We start with a 93-residue minibinder that lays its third helix across the strands of a streptococcal cyclophilin-like domain-containing protein, while its fourth helix meets a neighboring loop.

The target sequence is: MKKYLRILFIVMAVLLSACQPSQQNHIHKKVSGEKMIKVSVNNKTFKLLLNDSTAAREFQDSLPLTLKMSDVNGNEKYAVLDRDFTSNNHRAGKIHSGDLKLWAGNGLVLFYDDFSSSYSYTDLGKIVDNSGLADSLGRGSVTVTFEEEN

The starting binder is: SRLAELLNGVDIDALSLEELVEVVQEAIALFLAELAERGETGQSAQLLAYKQDRLAQLVEHFEADPTAATEAELRRDAKNAYNDAKREYRESQ

On helix 3, binder Y50 rests against target V72, Y78 and W103 and hydrogen-bonds to E76. Binder D53, R54 and Q57 also gather around target W103. The target loop carrying S118 and Y119 meets binder R54, L58 and H61, along with E73 and D77 from helix 4. Every structure here, and every gain, loss or lack of effect, is a computational estimate rather than a measurement.

Our first mutant is E73R, and predicted binding is far weaker. The binder's glutamate hydrogen-bonds to both the backbone and side chain of target S118, whereas with arginine the binder cannot be placed reliably. A longer, positive side chain that donates hydrogen bonds is probably a poor replacement for that acceptor.

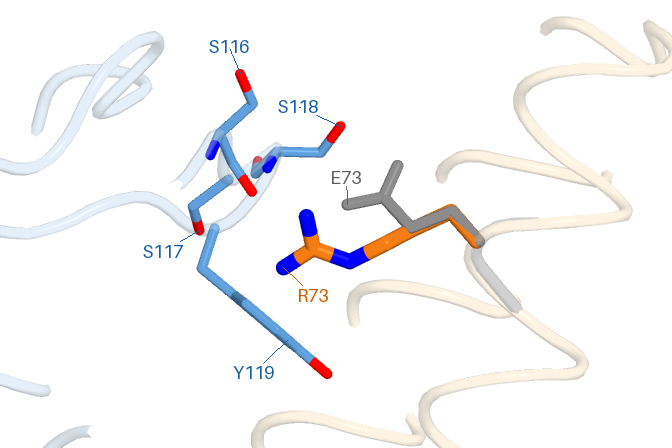
E73R is overlaid on the earlier pose beside target S116 to Y119, with the old side chain gray, the new one orange and target residues blue. Each close-up shows one of several predicted models, with close polar atoms joined by dashes; the text goes by what most predictions agree on, which may be fewer bonds.

L58M, on helix 3, leaves predicted binding about the same. Methionine lies against target Y119 as leucine does. Binder R54 gains a hydrogen bond to target Y121 while binder D53 loses one to target W103, perhaps an even trade. We keep the starting design.

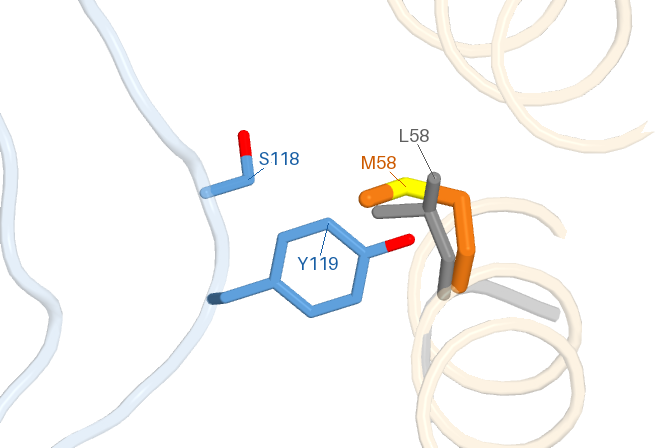
L58M is shown with target S118 and Y119.

K51H is computed to be favorable. This helix 3 position exchanges a hydrogen bond to target N73 for contact with V72. Binder L47 also settles against target S70 and V72, and binder R76 hydrogen-bonds to the backbone of target S116. The compact ring may let the binder seat more snugly. We carry K51H forward in the best design so far.

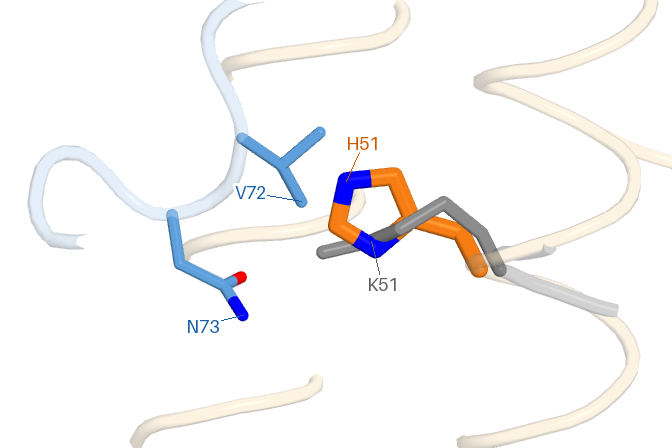
K51H is shown with target V72 and N73.

E73S is predicted to destabilize the complex greatly. Glutamate lies along target S117 and S118 and hydrogen-bonds to the latter, but serine makes no lasting contact. The binder shifts, and its R76 loses the bond to target S116. Serine can form hydrogen bonds, but seems too short to make these.

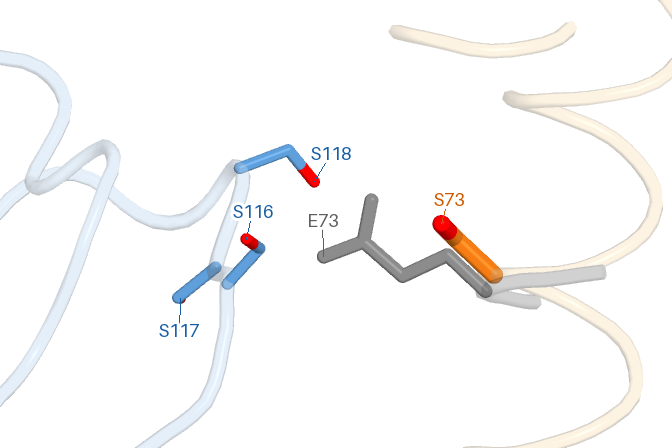
E73S appears beside target S116, S117 and S118.

With A81T, on helix 4, the calculation sees little difference. Alanine and threonine both just graze target N73. Binder L47 and H51 lose their contacts with target V72 at no evident cost, so those contacts alone may not explain the benefit of K51H. Alanine stays.

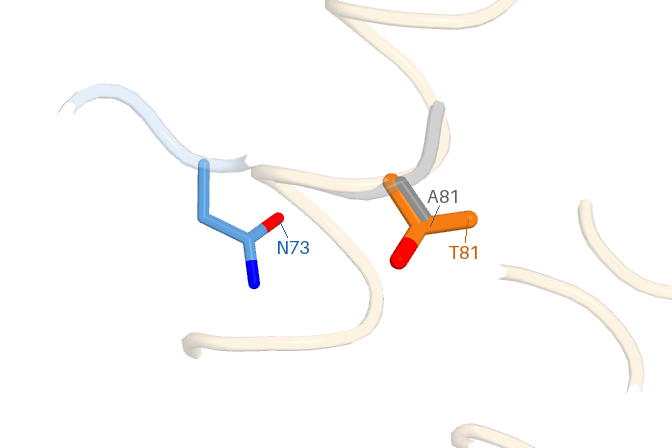
A81T is shown with target N73.

Q46N is computed to be neutral and is set aside. The shorter amide on helix 3 still leans on target V80, suggesting that this contact does not need glutamine's full reach.

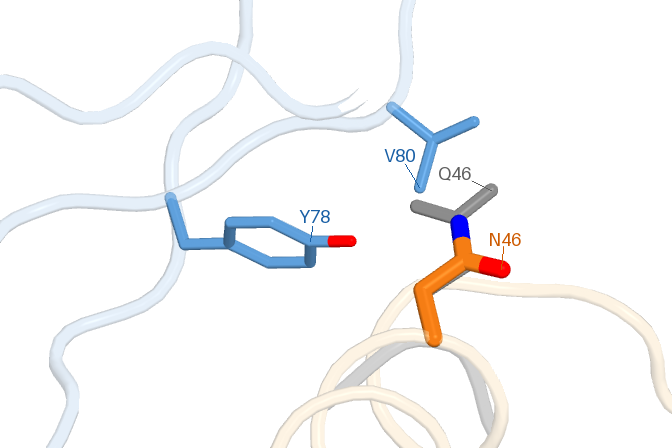
Q46N appears beside target Y78 and V80.

E73D is disfavored by the calculation. Aspartate keeps the negative charge but only brushes target S118, and the hydrogen bonds there disappear, as does the one from binder R76 to target S116. Charge alone appears insufficient: glutamate's extra methylene probably brings the carboxylate within reach of the loop.

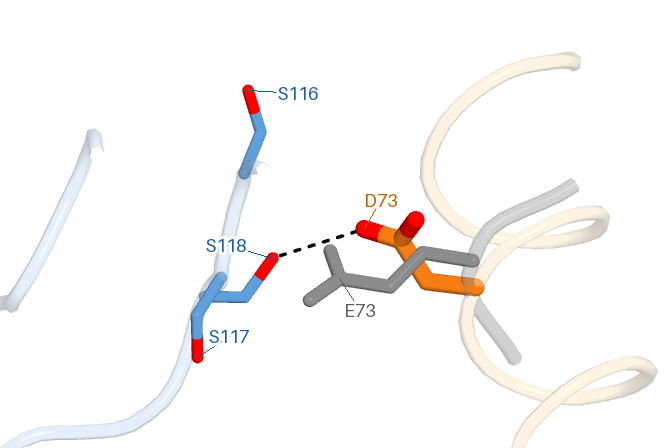
E73D is shown with target S116, S117 and S118.

Q46L makes no appreciable difference to predicted binding. Leucine takes over glutamine's contact with target V80. We might expect a hydrophobic side chain to suit valine, but no net advantage emerges, and we retain glutamine.

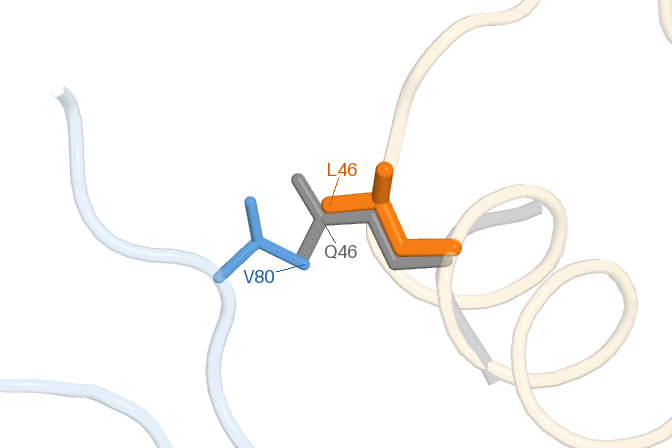
Q46L appears beside target V80.

Q57N is neither favored nor disfavored by the calculation. On helix 3, glutamine touches target W103 and hydrogen-bonds to the backbone of S120, while the shorter asparagine merely skims target Y119. Those glutamine contacts seem dispensable, though the substitution earns no place in the design.

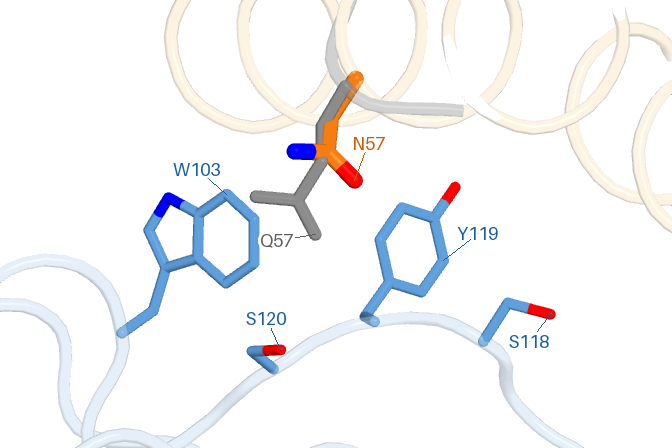
Q57N is shown with target W103, S118, Y119 and S120.

For Q43A, predicted binding is essentially unchanged. This helix 3 glutamine hydrogen-bonds to target S70, S141 and the backbone of K68, and alanine keeps only a faint contact with S70. Polar groups can bond to water instead, which may explain why these bonds add so little. The best design so far keeps Q43.

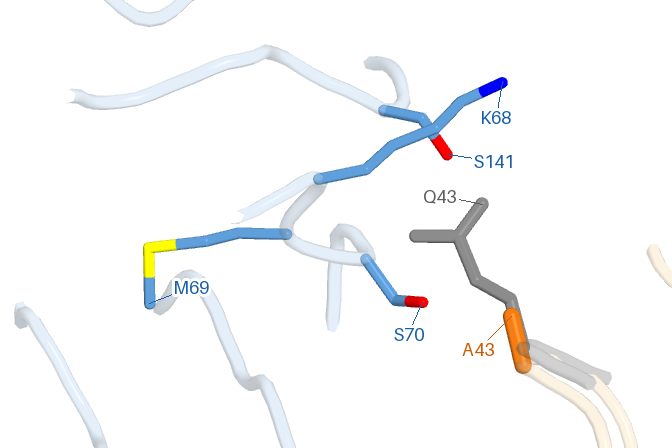
Q43A appears with target K68, M69, S70 and S141.

Y50W is computed to be highly unfavorable. Tryptophan still meets target V72, Y78 and W103, but tyrosine's hydrogen bond to target E76 is gone and the binder moves. The larger ring probably fits this site poorly, and it has no hydroxyl to offer the acid.

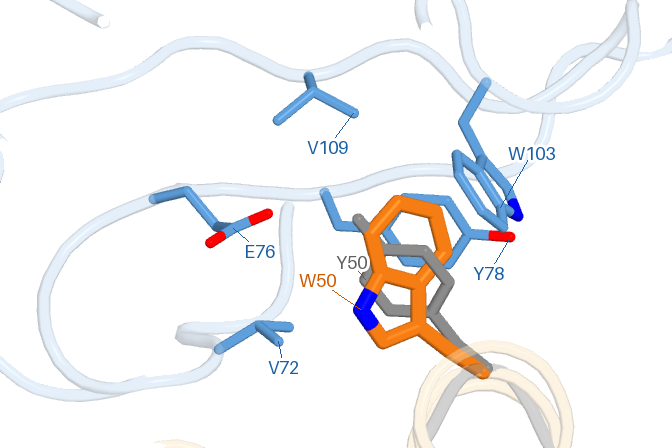
Y50W is shown among target V72, E76, Y78, W103 and V109, with the old binder overlaid on the new pose.

With Y50K, predicted binding is weaker. Lysine forms a salt bridge with target E76 and runs alongside Y78 and W103, but gives up tyrosine's contact with target V72. Engaging the acid apparently does not make up for losing the ring. Tyrosine seems to suit this site by supplying both shape and a polar tip.

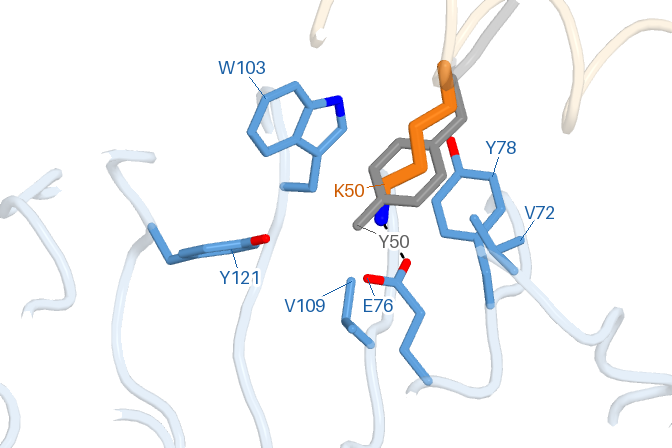
Y50K is shown among target V72, E76, Y78, W103, V109 and Y121.

Q46E has little effect on the computed stability of the complex and is not kept. Glutamate sits against target V80 much as glutamine does, so this position appears to tolerate a negative charge too.

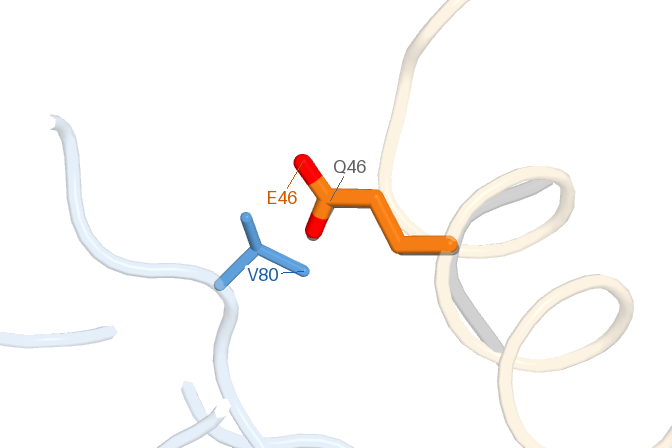
Q46E appears beside target V80.

L58M, now made with K51H present, is predicted to stabilize the complex. Methionine preserves leucine's contact with target Y119. Binder R54 gains hydrogen bonds to target Y121 and, through its own backbone, to target Y119, while binder Q57 loses its bond to target S120. The Y121 bond also appears in the earlier, neutral L58M mutant, but the Y119 bond is gained only here. Flexible methionine may help that tyrosine settle against the helix once H51 is in place. The best design so far becomes K51H+L58M.

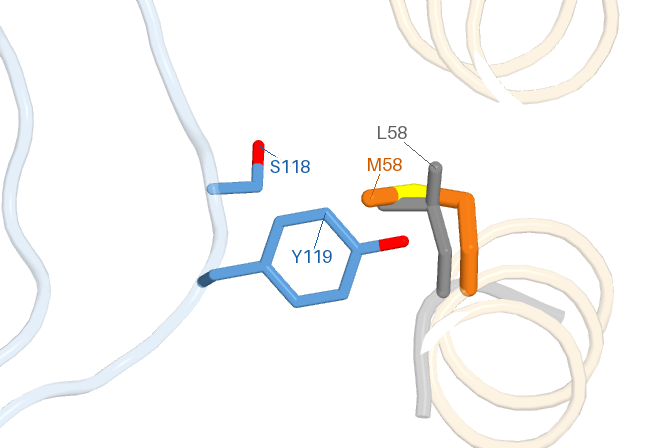
L58M appears beside target S118 and Y119.

Q46L on this new background is computed to be neutral. Leucine again replaces glutamine against target V80, with no contacts changing elsewhere, and we leave it out.

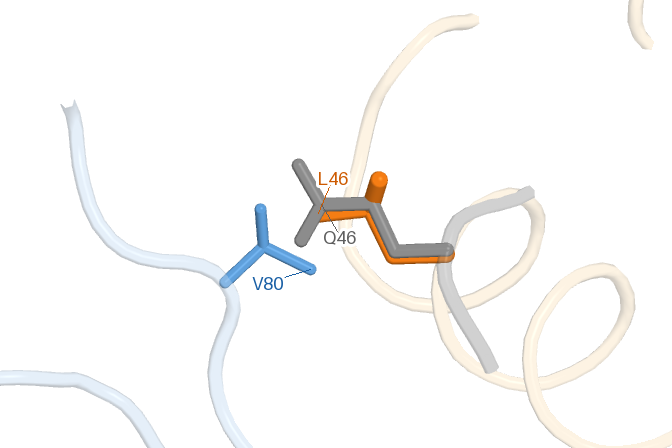
Q46L is shown with target V80.

R87K, on helix 4, leaves predicted binding about level. Arginine hydrogen-bonds to the backbone of target D71, whereas lysine only glances off target R139 and G140. That bond seems to contribute little, and arginine remains.

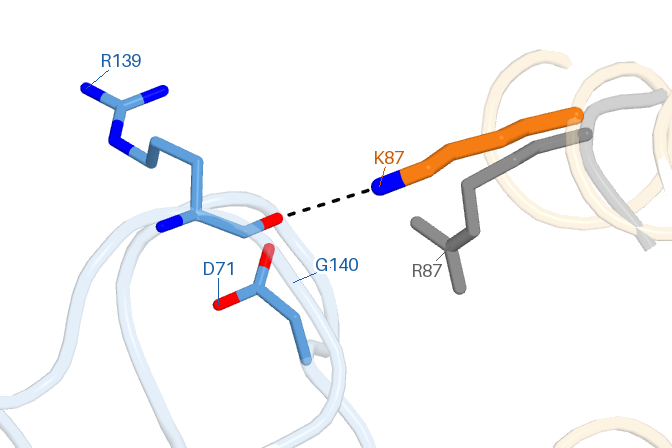
R87K appears with target D71, R139 and G140.

The calculation disfavors D84Y. This helix 4 aspartate hydrogen-bonds to the backbone of target N73, while tyrosine finds no stable partner. Contacts rearrange elsewhere too, with binder H61 losing a hydrogen bond to target S118 and binder Q57 regaining its bond to target S120. A small acceptor probably suits the backbone at target N73 better than a bulky ring.

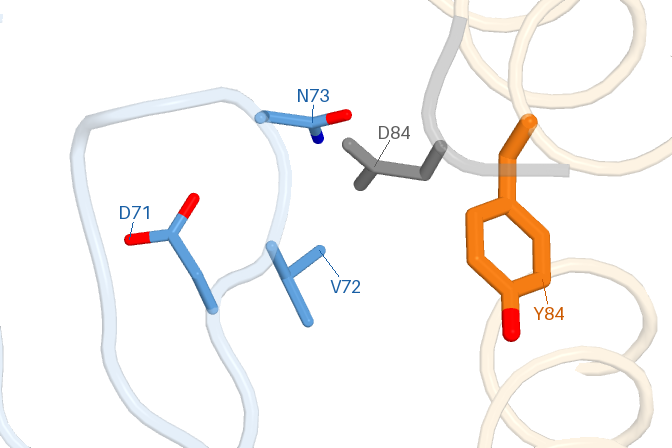
D84Y is shown with target D71, V72 and N73.

H51L is predicted neither to stabilize nor to destabilize the complex. Leucine touches target V72 more lightly than histidine does, and binder R54 loses its bond to target Y121. New contacts from binder R54 and N80 to target N73 may compensate. Histidine stays, although its ring does not appear essential.

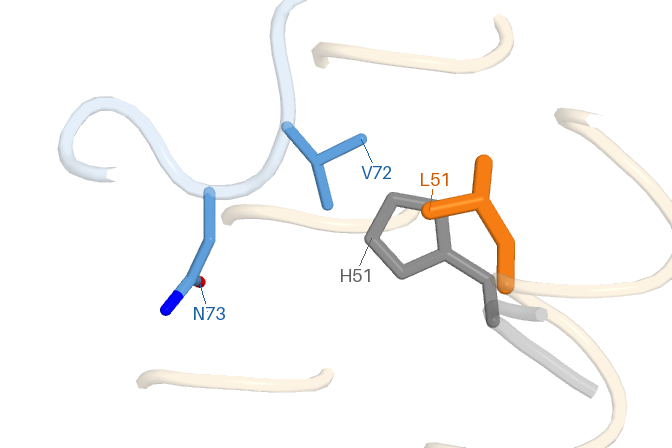
H51L appears beside target V72 and N73.

The best design overall is therefore K51H+L58M, with a confidently modelled interface and far stronger predicted binding than the start.

Its sequence is: SRLAELLNGVDIDALSLEELVEVVQEAIALFLAELAERGETGQSAQLLAYHQDRLAQMVEHFEADPTAATEAELRRDAKNAYNDAKREYRESQ

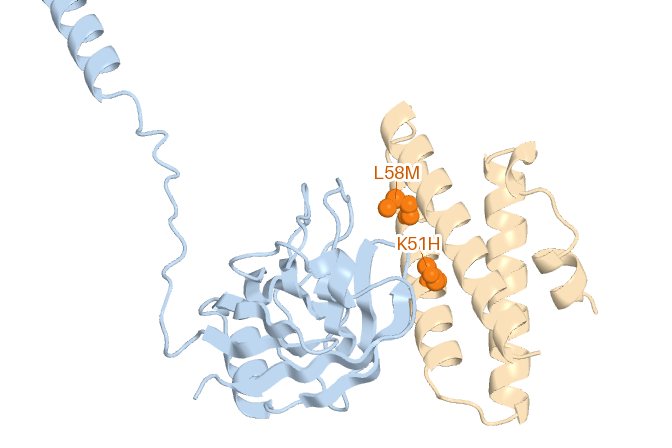
The whole final complex shows the target in pale blue and the binder in pale orange, with the K51H and L58M side chains as orange spheres.

So what does this target want from a binder? The predictions favor two main anchors. One is tyrosine at binder position 50, with its ring among target V72, Y78 and W103 and its hydroxyl on E76. The other is glutamate at binder position 73, long enough to hydrogen-bond to target S118. Binder D84 appears to support them at the backbone of target N73.

Around those anchors, the calculations prefer histidine to lysine at binder position 51, where leucine does about as well as histidine alongside M58. They favor methionine at 58 against target Y119, a benefit seen only after K51H. Binder positions 43, 46, 57, 81 and 87 tolerate the substitutions tried without gaining from them. The predictions argue against shortening binder E73 or swapping it for arginine, replacing Y50 with tryptophan or lysine, and putting a bulky tyrosine in place of D84.